A tyrosine on a β-strand, with a phenylalanine nearby, marks the site considered here on a ParE-like toxin domain protein from a type II toxin-antitoxin system of Bacillota. The binder is a nanobody, numbered sequentially rather than by an antibody scheme. All structures and binding outcomes here are computer predictions, not measurements.

Target sequence: MMYKAVLLPRAEKQLRKLKDRGLIQEFRECLREICEQPSRKSKVGDLQGVWAHGFSYRGVSYRVAYFLDREKQTVYVIGLGSHEGFWEEIKRYLK

Starting nanobody: DVQLQASGGGSVQAGGSLRLSCVASQNISRFNILGWYRQVPGSQRERVALIVGRSTIYAGSVEGRFTISRDNAKNSIYLQMNNLKPEDSAVYYCRALNYNSYWGQGTQVTVSS

Predicted starting complex, target first:
Amino acid sequence: MMYKAVLLPRAEKQLRKLKDRGLIQEFRECLREICEQPSRKSKVGDLQGVWAHGFSYRGVSYRVAYFLDREKQTVYVIGLGSHEGFWEEIKRYLK
Amino acid sequence: DVQLQASGGGSVQAGGSLRLSCVASQNISRFNILGWYRQVPGSQRERVALIVGRSTIYAGSVEGRFTISRDNAKNSIYLQMNNLKPEDSAVYYCRALNYNSYWGQGTQVTVSS
């Protein structure tokens, strides 16, 4: 069963600011993959309850961080961005 | 600015219960994440429980014993703490998070053996 994705406002704003149509499509595909198998992605050990999935685009690593609710079959997207500095930003937001 | 006022802390024997309350000065429905954190002197503040959208997330050490909830009509966030243990002793802080982060002043919980 496919999960539903809910972009939290910070993640929604990040996506809206992207101008590269190819990158936007890669993020959409990443979200689709998350929703198909959300518990099969990497857990973030330092941030309890947070999962991550990523991709590469034009030589840059990108990641999506999310919370997972199995009962409601919902993925709450916290943030998206490139690998460098991404986790420090997510930690600062959630810590 | 949003202001958060935490209350409900106190002293209780192990096995007891407490209910923490946190009243916000603005409508809490405008926040993405609501939560309770706790801190023991000399340690980093740790995340205890969150409300994210319609979902809740708990630290493993409190799962099954603590329940976070909200009452939008009262602009309040609650933490029901059951079967308390001495290791739960800490200052508890409520938090409301959107683009900005707002913290309550804290309320002391002390659990004695």
């Amino acid at each position: 069963m496919m999960y539903k994705a809910v972009l939290l406002p910070r993640a929604e704003k990040q996506l809206r600011k992207l101008k590269d149509r190819g990158l936007i499509q890669e993020f959409r595909e990443c979200l689709r993959e998350i929703c198909e198998q959300p518990s099969r992605k990497s857990k973030v050990g330092d941030l309890q309850g947070v999962w991550a999935h990523g991709f590469s685009y034009r030589g840059v690593s990108y990641r999506v961080a999310y919370f997972l609710d199995r009962e409601k079959q919902t993925v709450y997207v916290i943030g998206l961005g490139s690998h460098e500095g991404f986790w420090e930003e997510i930690k600062r937001y959630l810590k | 600015d949003v202001q958060l006022q935490a209350s409900g802390g106190g002293s209780v024997q192990a096995g007891g219960s407490l209910r923490l309350s946190c009243v916000a000065s603005q409508n809490i429905s405008r926040f993405n994440i609501l939560g309770w954190y706790r801190q023991v002197p000399g340690s980093q503040r740790e995340r205890v429980a969150l409300i994210v959208g319609r979902s809740t997330i708990y630290a493993g050490s409190v799962e099954g014993r603590f329940t976070i909830s909200r009452d939008n009509a009262k602009n309040s966030i609650y933490l029901q703490m059951n079967n308390l243990k001495p290791e739960d002793s800490a200052v508890y802080y409520c938090r409301a998070l959107n683009y900005n982060s707002y913290w309550g002043q804290g309320t002391q919980v002390t659990v004695s053996s």

The nanobody's CDR2 covers that aromatic pair, the target's Tyr76 and Phe67, while CDR1 meets Pro9 and CDR3 reaches Lys13 and the C-terminal Tyr93 to Lys95. Framework residues Tyr37 and Arg47 hydrogen-bond to the target's backbone. Each mutant carries replacements in the nanobody and is compared with the reference, the best design so far.

What follows from p.Arg95Val and p.Tyr99Trp in CDR3? Computed binding goes down sharply, and the mutant cannot be placed reliably. Arg95 hydrogen-bonds to the backbone of the target's Tyr93, Leu94 and Lys95, which valine's side chain cannot do. That is a plausible cause, but enlarging Tyr99 against the target's Lys13 may also contribute.

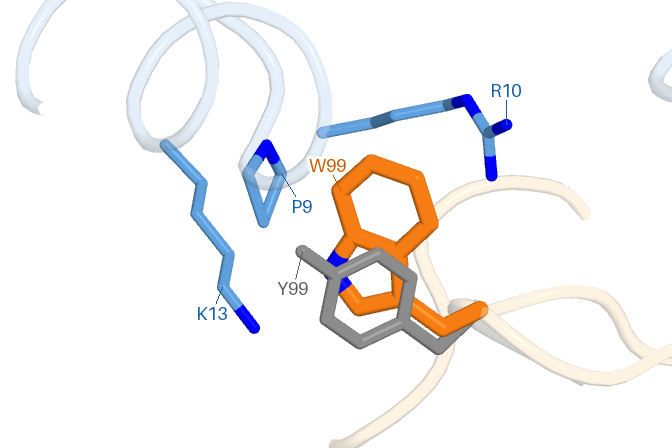
The p.Tyr99Trp replacement, overlaid on the earlier pose near Pro9, Arg10 and Lys13, with the old side chain gray, the new one orange and target residues blue. Throughout, dashed lines are the polar contacts of just the one model drawn; the text goes by what most predictions agree on, which may be fewer bonds.

How do p.Asn32Tyr in CDR1 and p.Val52Trp in CDR2 fare? The modelled interaction gets weaker, with no dependable pose. In the reference, Asn32 rests on the target's Pro9 and Val52 sits among its Leu8, Phe67 and Tyr76. Either new ring might be too bulky.

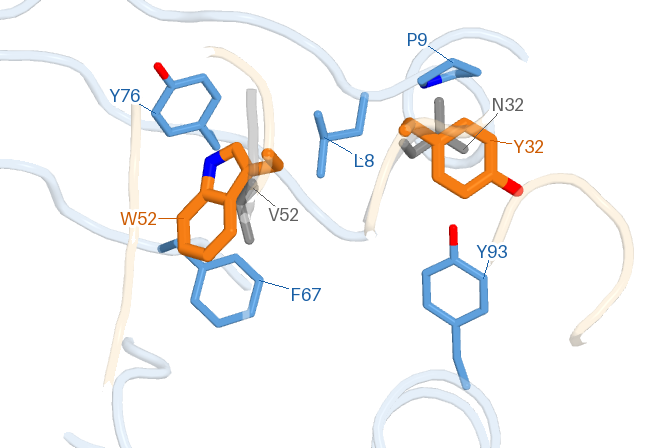
The p.Val52Trp and p.Asn32Tyr replacements on the earlier pose, with Leu8, Pro9, Phe67 and Tyr76.

What does p.Ser55Arg do in CDR2? It is predicted to impair binding severely, leaving the pose uncertain. Ser55 fits against the target's Asp69 and Tyr76 and hydrogen-bonds to both. Arginine could in principle pair with the aspartate, but is probably too long for this space.

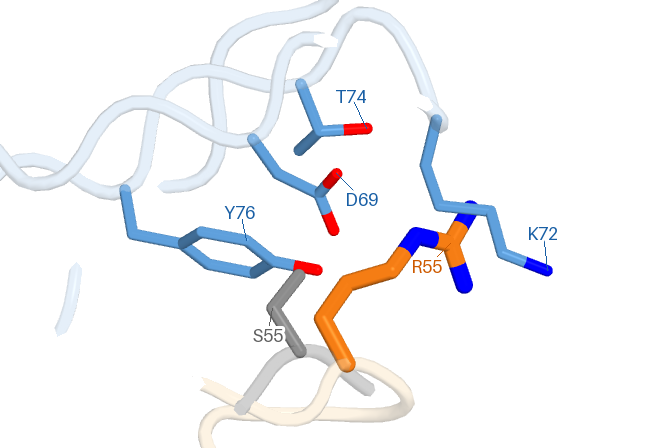
The p.Ser55Arg replacement near Asp69, Lys72 and Tyr76.

What about p.Asn32Gln in CDR1 with p.Tyr99Pro in CDR3? Computed binding stays about level, so the reference stands. Gln32 trades the target's Pro9 for a graze of Leu7 and Leu8, Pro99 gives up Lys13, and the nanobody's Asn98 loses its backbone bond to Tyr93. A new contact between the nanobody's Ile33 and Leu8 may compensate.

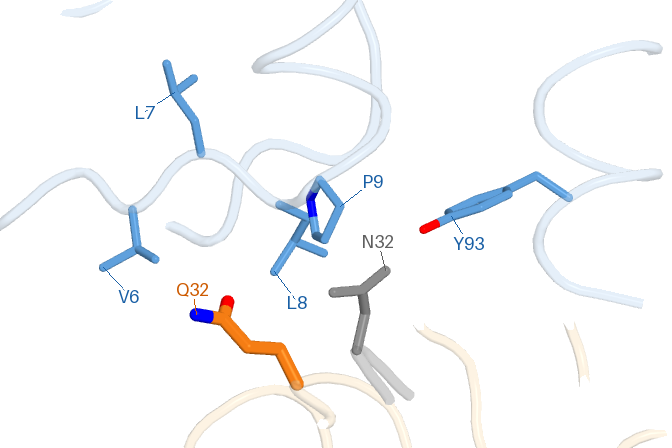
The p.Asn32Gln replacement near Leu7, Leu8 and Pro9.

How does CDR3 respond to p.Leu97Phe and p.Asn98Asp? The modelled interaction gets stronger, and this mutant becomes the reference. Leu97 lies against the target's Tyr93, whereas the broader Phe97 also reaches Leu94. Asp98 preserves the backbone bond to Tyr93, and the nanobody's Ile33 gains Leu8. Extra hydrophobic contact is a likely reason, though neither replacement is isolated.

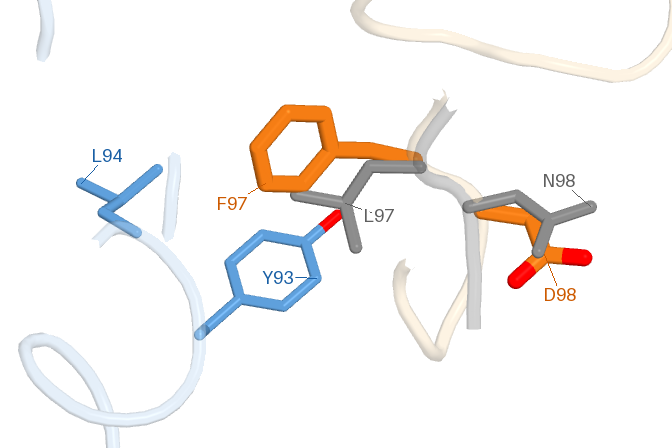
The p.Leu97Phe and p.Asn98Asp replacements beside Tyr93 and Leu94.

What comes of p.Leu50Ala in CDR2 and p.Asn100Ser in CDR3? The mutant is expected to be a much weaker binder, and it adopts a different pose. Leu50 leans on the target's Phe67 and Asn100 only brushes Tyr93, while neither successor keeps a stable contact. Shortening the leucine probably costs more.

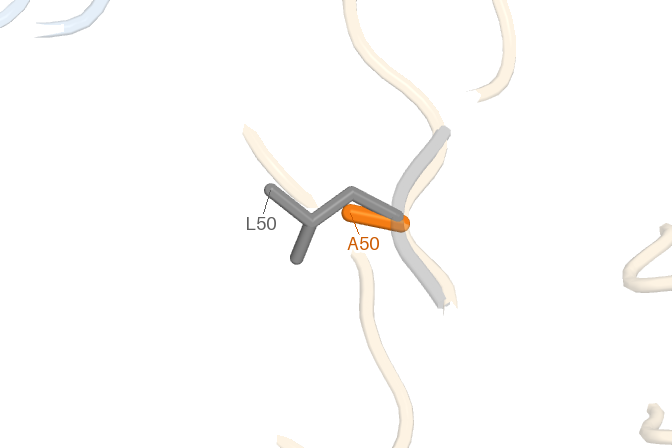
The p.Leu50Ala replacement, with the old binder laid onto the new pose and no target residue close enough to draw.

What is the effect of p.Asn32Gly in CDR1 with p.Val52Asp in CDR2? Computed binding goes down steeply, and no trustworthy pose emerges. Glycine removes the side chain beside the target's Pro9, while aspartate brings a charge to the aromatic surface of Phe67 and Tyr76. Burying that charge is the likelier problem.

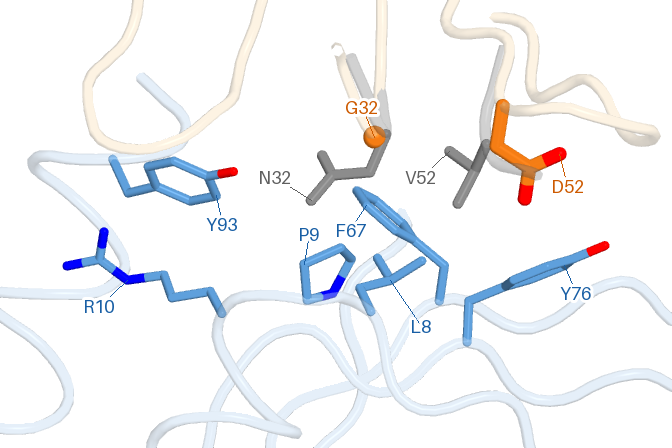
The p.Val52Asp and p.Asn32Gly replacements on the earlier pose, with Leu8, Pro9, Phe67 and Tyr76.

What happens with p.Ile57Phe in CDR2? It is predicted to improve binding greatly and is carried forward. Isoleucine reaches only the target's Phe67, but phenylalanine extends to Leu68 and Tyr76 as well. Its flat ring appears well matched to this largely aromatic patch.

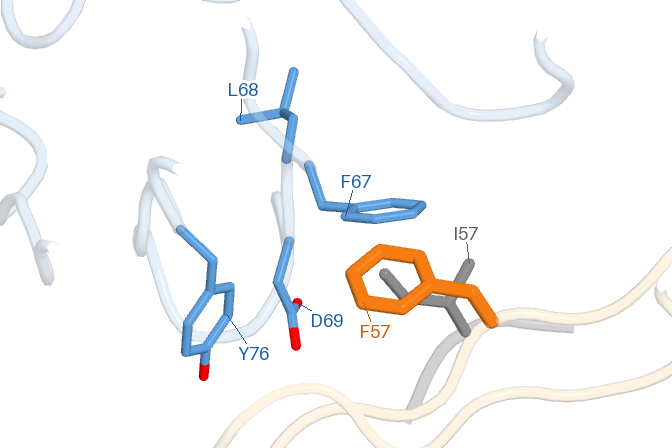
The p.Ile57Phe replacement with Phe67, Leu68, Asp69 and Tyr76.

How do p.Asp98Asn and p.Tyr99Gly in CDR3 turn out? The modelled interaction gets far weaker, and the pose changes. Residue 98's backbone bond moves from the target's Tyr93 to Gln48. Tyr99 lies along Pro9, Arg10 and Lys13, whereas Gly99 merely skims Gly49. Since the starting design accommodates Asn98, and proline at 99 is tolerated in an earlier mutant, glycine's flexibility may be responsible.

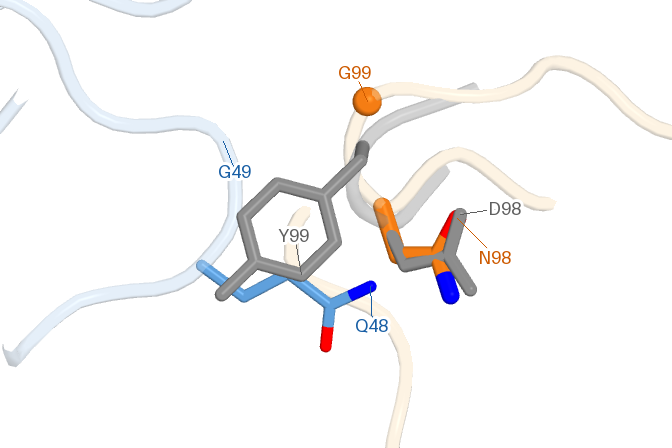
The p.Tyr99Gly and p.Asp98Asn replacements near Gln48 and Gly49, with the old binder laid onto the new pose.

Where does p.Phe57Leu in CDR2 lead? Computed binding goes down. Leucine keeps the target's Phe67 but loses Leu68 and Tyr76, and contact between the nanobody's Val52 and Leu8 does not make up for it. Together with the isoleucine result, this suggests that the ring's reach matters beyond hydrophobicity alone.

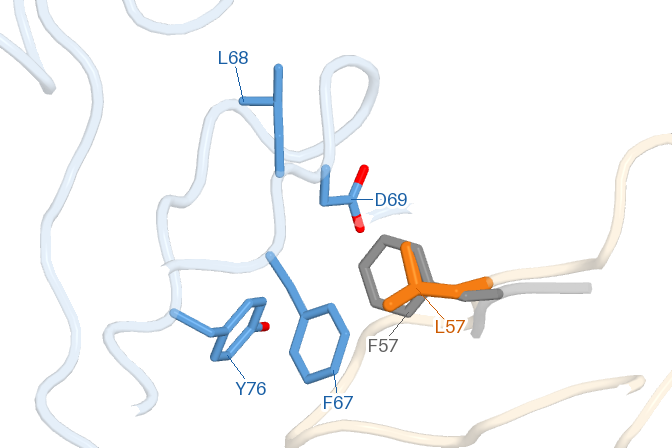
The p.Phe57Leu replacement with Phe67, Leu68, Asp69 and Tyr76.

What results from p.Ile33Arg in CDR1 and p.Arg54Gly in CDR2? This pair is predicted to impair binding heavily, and its placement is unreliable. Arginine puts a charge where Ile33 meets the target's nonpolar Leu8. Glycine could retain Arg54's backbone bond to Tyr76, but may loosen the loop. Either could be at fault.

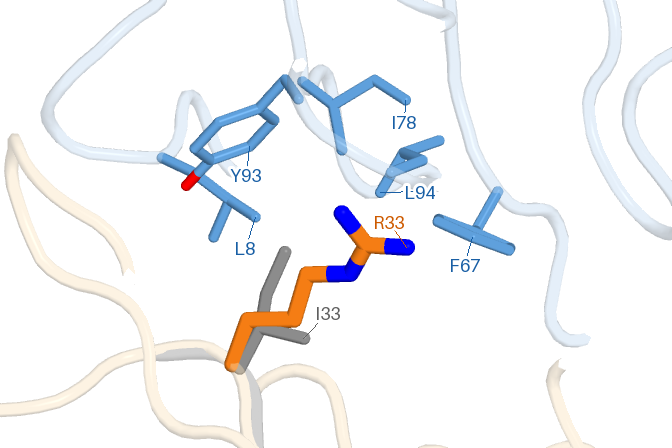
The p.Ile33Arg replacement on the earlier pose, with Leu8, Phe67, Ile78 and Leu94.

How do p.Ile33Trp in CDR1 and p.Phe57Trp in CDR2 compare? A much weaker binder is expected, with no credible pose. Ile33 already touches the target's Leu8, and Phe57 spans Phe67, Leu68 and Tyr76. Tryptophan may overfill either place.

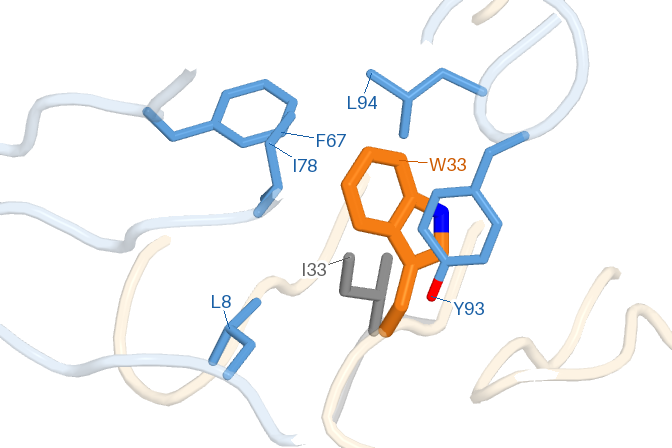
The p.Ile33Trp replacement on the earlier pose, with Leu8, Phe67, Ile78 and Leu94.

What do p.Asn32Pro in CDR1 and p.Gly53Met in CDR2 bring? Computed binding goes up, and both join the reference. Pro32 maintains contact with the target's Pro9. Gly53 hardly reaches Tyr76, while Met53 nestles against both it and Leu8, although the nanobody's Arg54 loses its backbone bond to Tyr76. Methionine may fill a hydrophobic gap and proline may stiffen CDR1, but their shares are unknown.

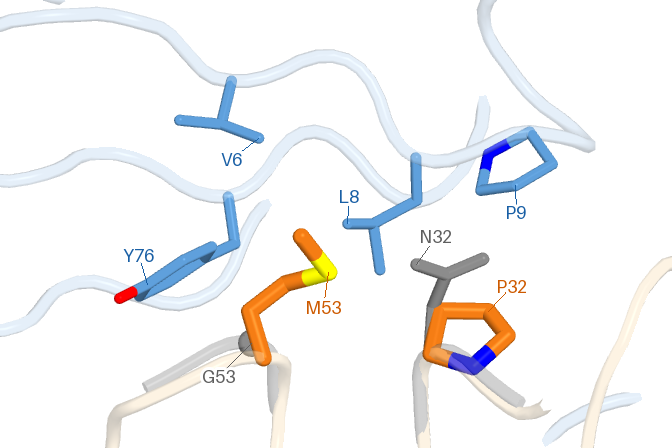
The p.Gly53Met and p.Asn32Pro replacements with Val6, Leu8, Pro9 and Tyr76.

What follows from p.Ser55Asp in CDR2? The modelled interaction gets much weaker, and the pose is unresolved. A carboxylate replaces the hydroxyl bonded to the target's Asp69 and Tyr76, probably repelling Asp69. With both charges disfavored here, the space seems to suit a small, neutral group.

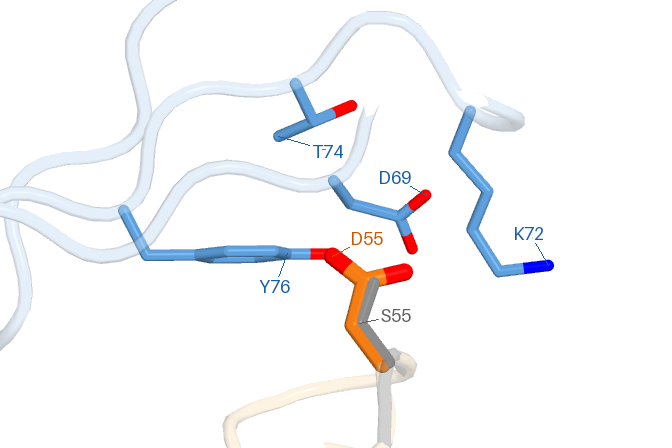
The p.Ser55Asp replacement on the earlier pose, with Asp69, Lys72 and Tyr76.

How does p.Phe97Tyr in CDR3 fare? It is predicted to impair binding. Yet tyrosine keeps the contacts with the target's Tyr93 and Leu94 and adds a hydrogen bond to Tyr93's backbone, while the nanobody's Val52 gains Leu8. The contacts do not explain the decline, though stripping water from the hydroxyl may be costly.

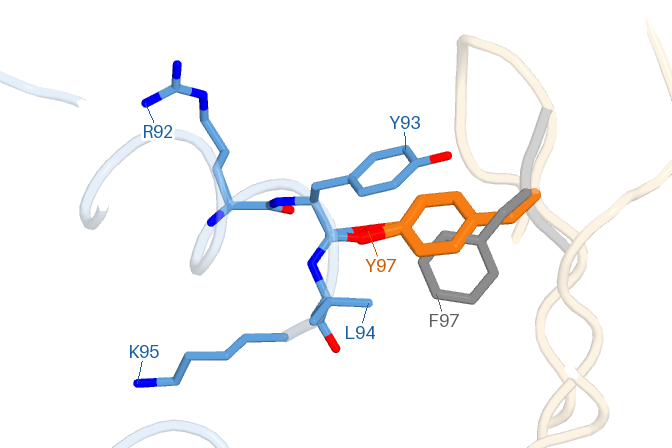
The p.Phe97Tyr replacement beside Arg92, Tyr93, Leu94 and Lys95.

What does p.Ala59Thr do in CDR2? Computed binding is essentially unchanged, and alanine stays. Threonine turns a glancing contact with the target's Gln48 into a hydrogen bond, which may be worth little more than the bonds to water it displaces.

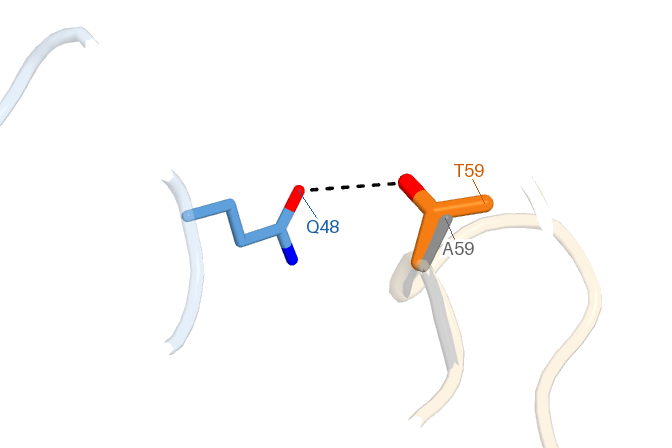
The p.Ala59Thr replacement beside Gln48.

And p.Tyr58Val in CDR2? The modelled interaction holds roughly steady, so the reference is retained. Both residues only graze the target's Gln48, suggesting that this side chain contributes little to the interface.

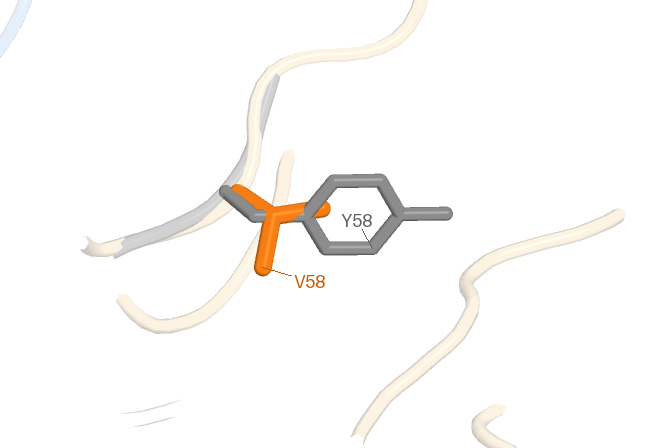
The p.Tyr58Val replacement, with no target residue close enough to draw.

The best design overall combines p.Asn32Pro, p.Gly53Met, p.Ile57Phe, p.Leu97Phe and p.Asn98Asp. It is expected to be a far stronger binder than the start, and its interface is predicted with confidence.

Final nanobody: DVQLQASGGGSVQAGGSLRLSCVASQNISRFPILGWYRQVPGSQRERVALIVMRSTFYAGSVEGRFTISRDNAKNSIYLQMNNLKPEDSAVYYCRAFDYNSYWGQGTQVTVSS

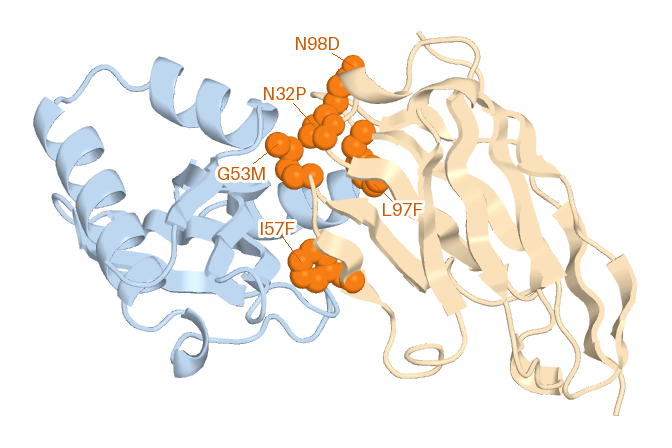
The final complex, with the target pale blue, the binder pale orange and side chains that differ from the start as orange spheres.

The predictions favor close hydrophobic coverage of the target's Leu8, Phe67 and Tyr76. The clearest preference is for phenylalanine at nanobody position 57, accompanied by medium-sized nonpolar side chains at 33, 50, 52 and 53, with Pro32 against the target's Pro9. Position 55 favors a small hydroxyl for the target's Asp69 and Tyr76. At the target's C terminus, the favored arrangement has the nanobody's Arg95 and Tyr37 bonding to backbone and a phenylalanine at 97 covering Tyr93 and Leu94.

The predictions argue against arginine or aspartate at 55, an aliphatic residue at 57 and tyrosine at 97. Less certainly, because the replacements come in pairs, they disfavor charge at 33 or 52, tryptophan at 33, 52 or 57, alanine at 50, valine at 95 and glycine at 99. Added hydrogen bonds, as at 59 and 97, bring no predicted gain.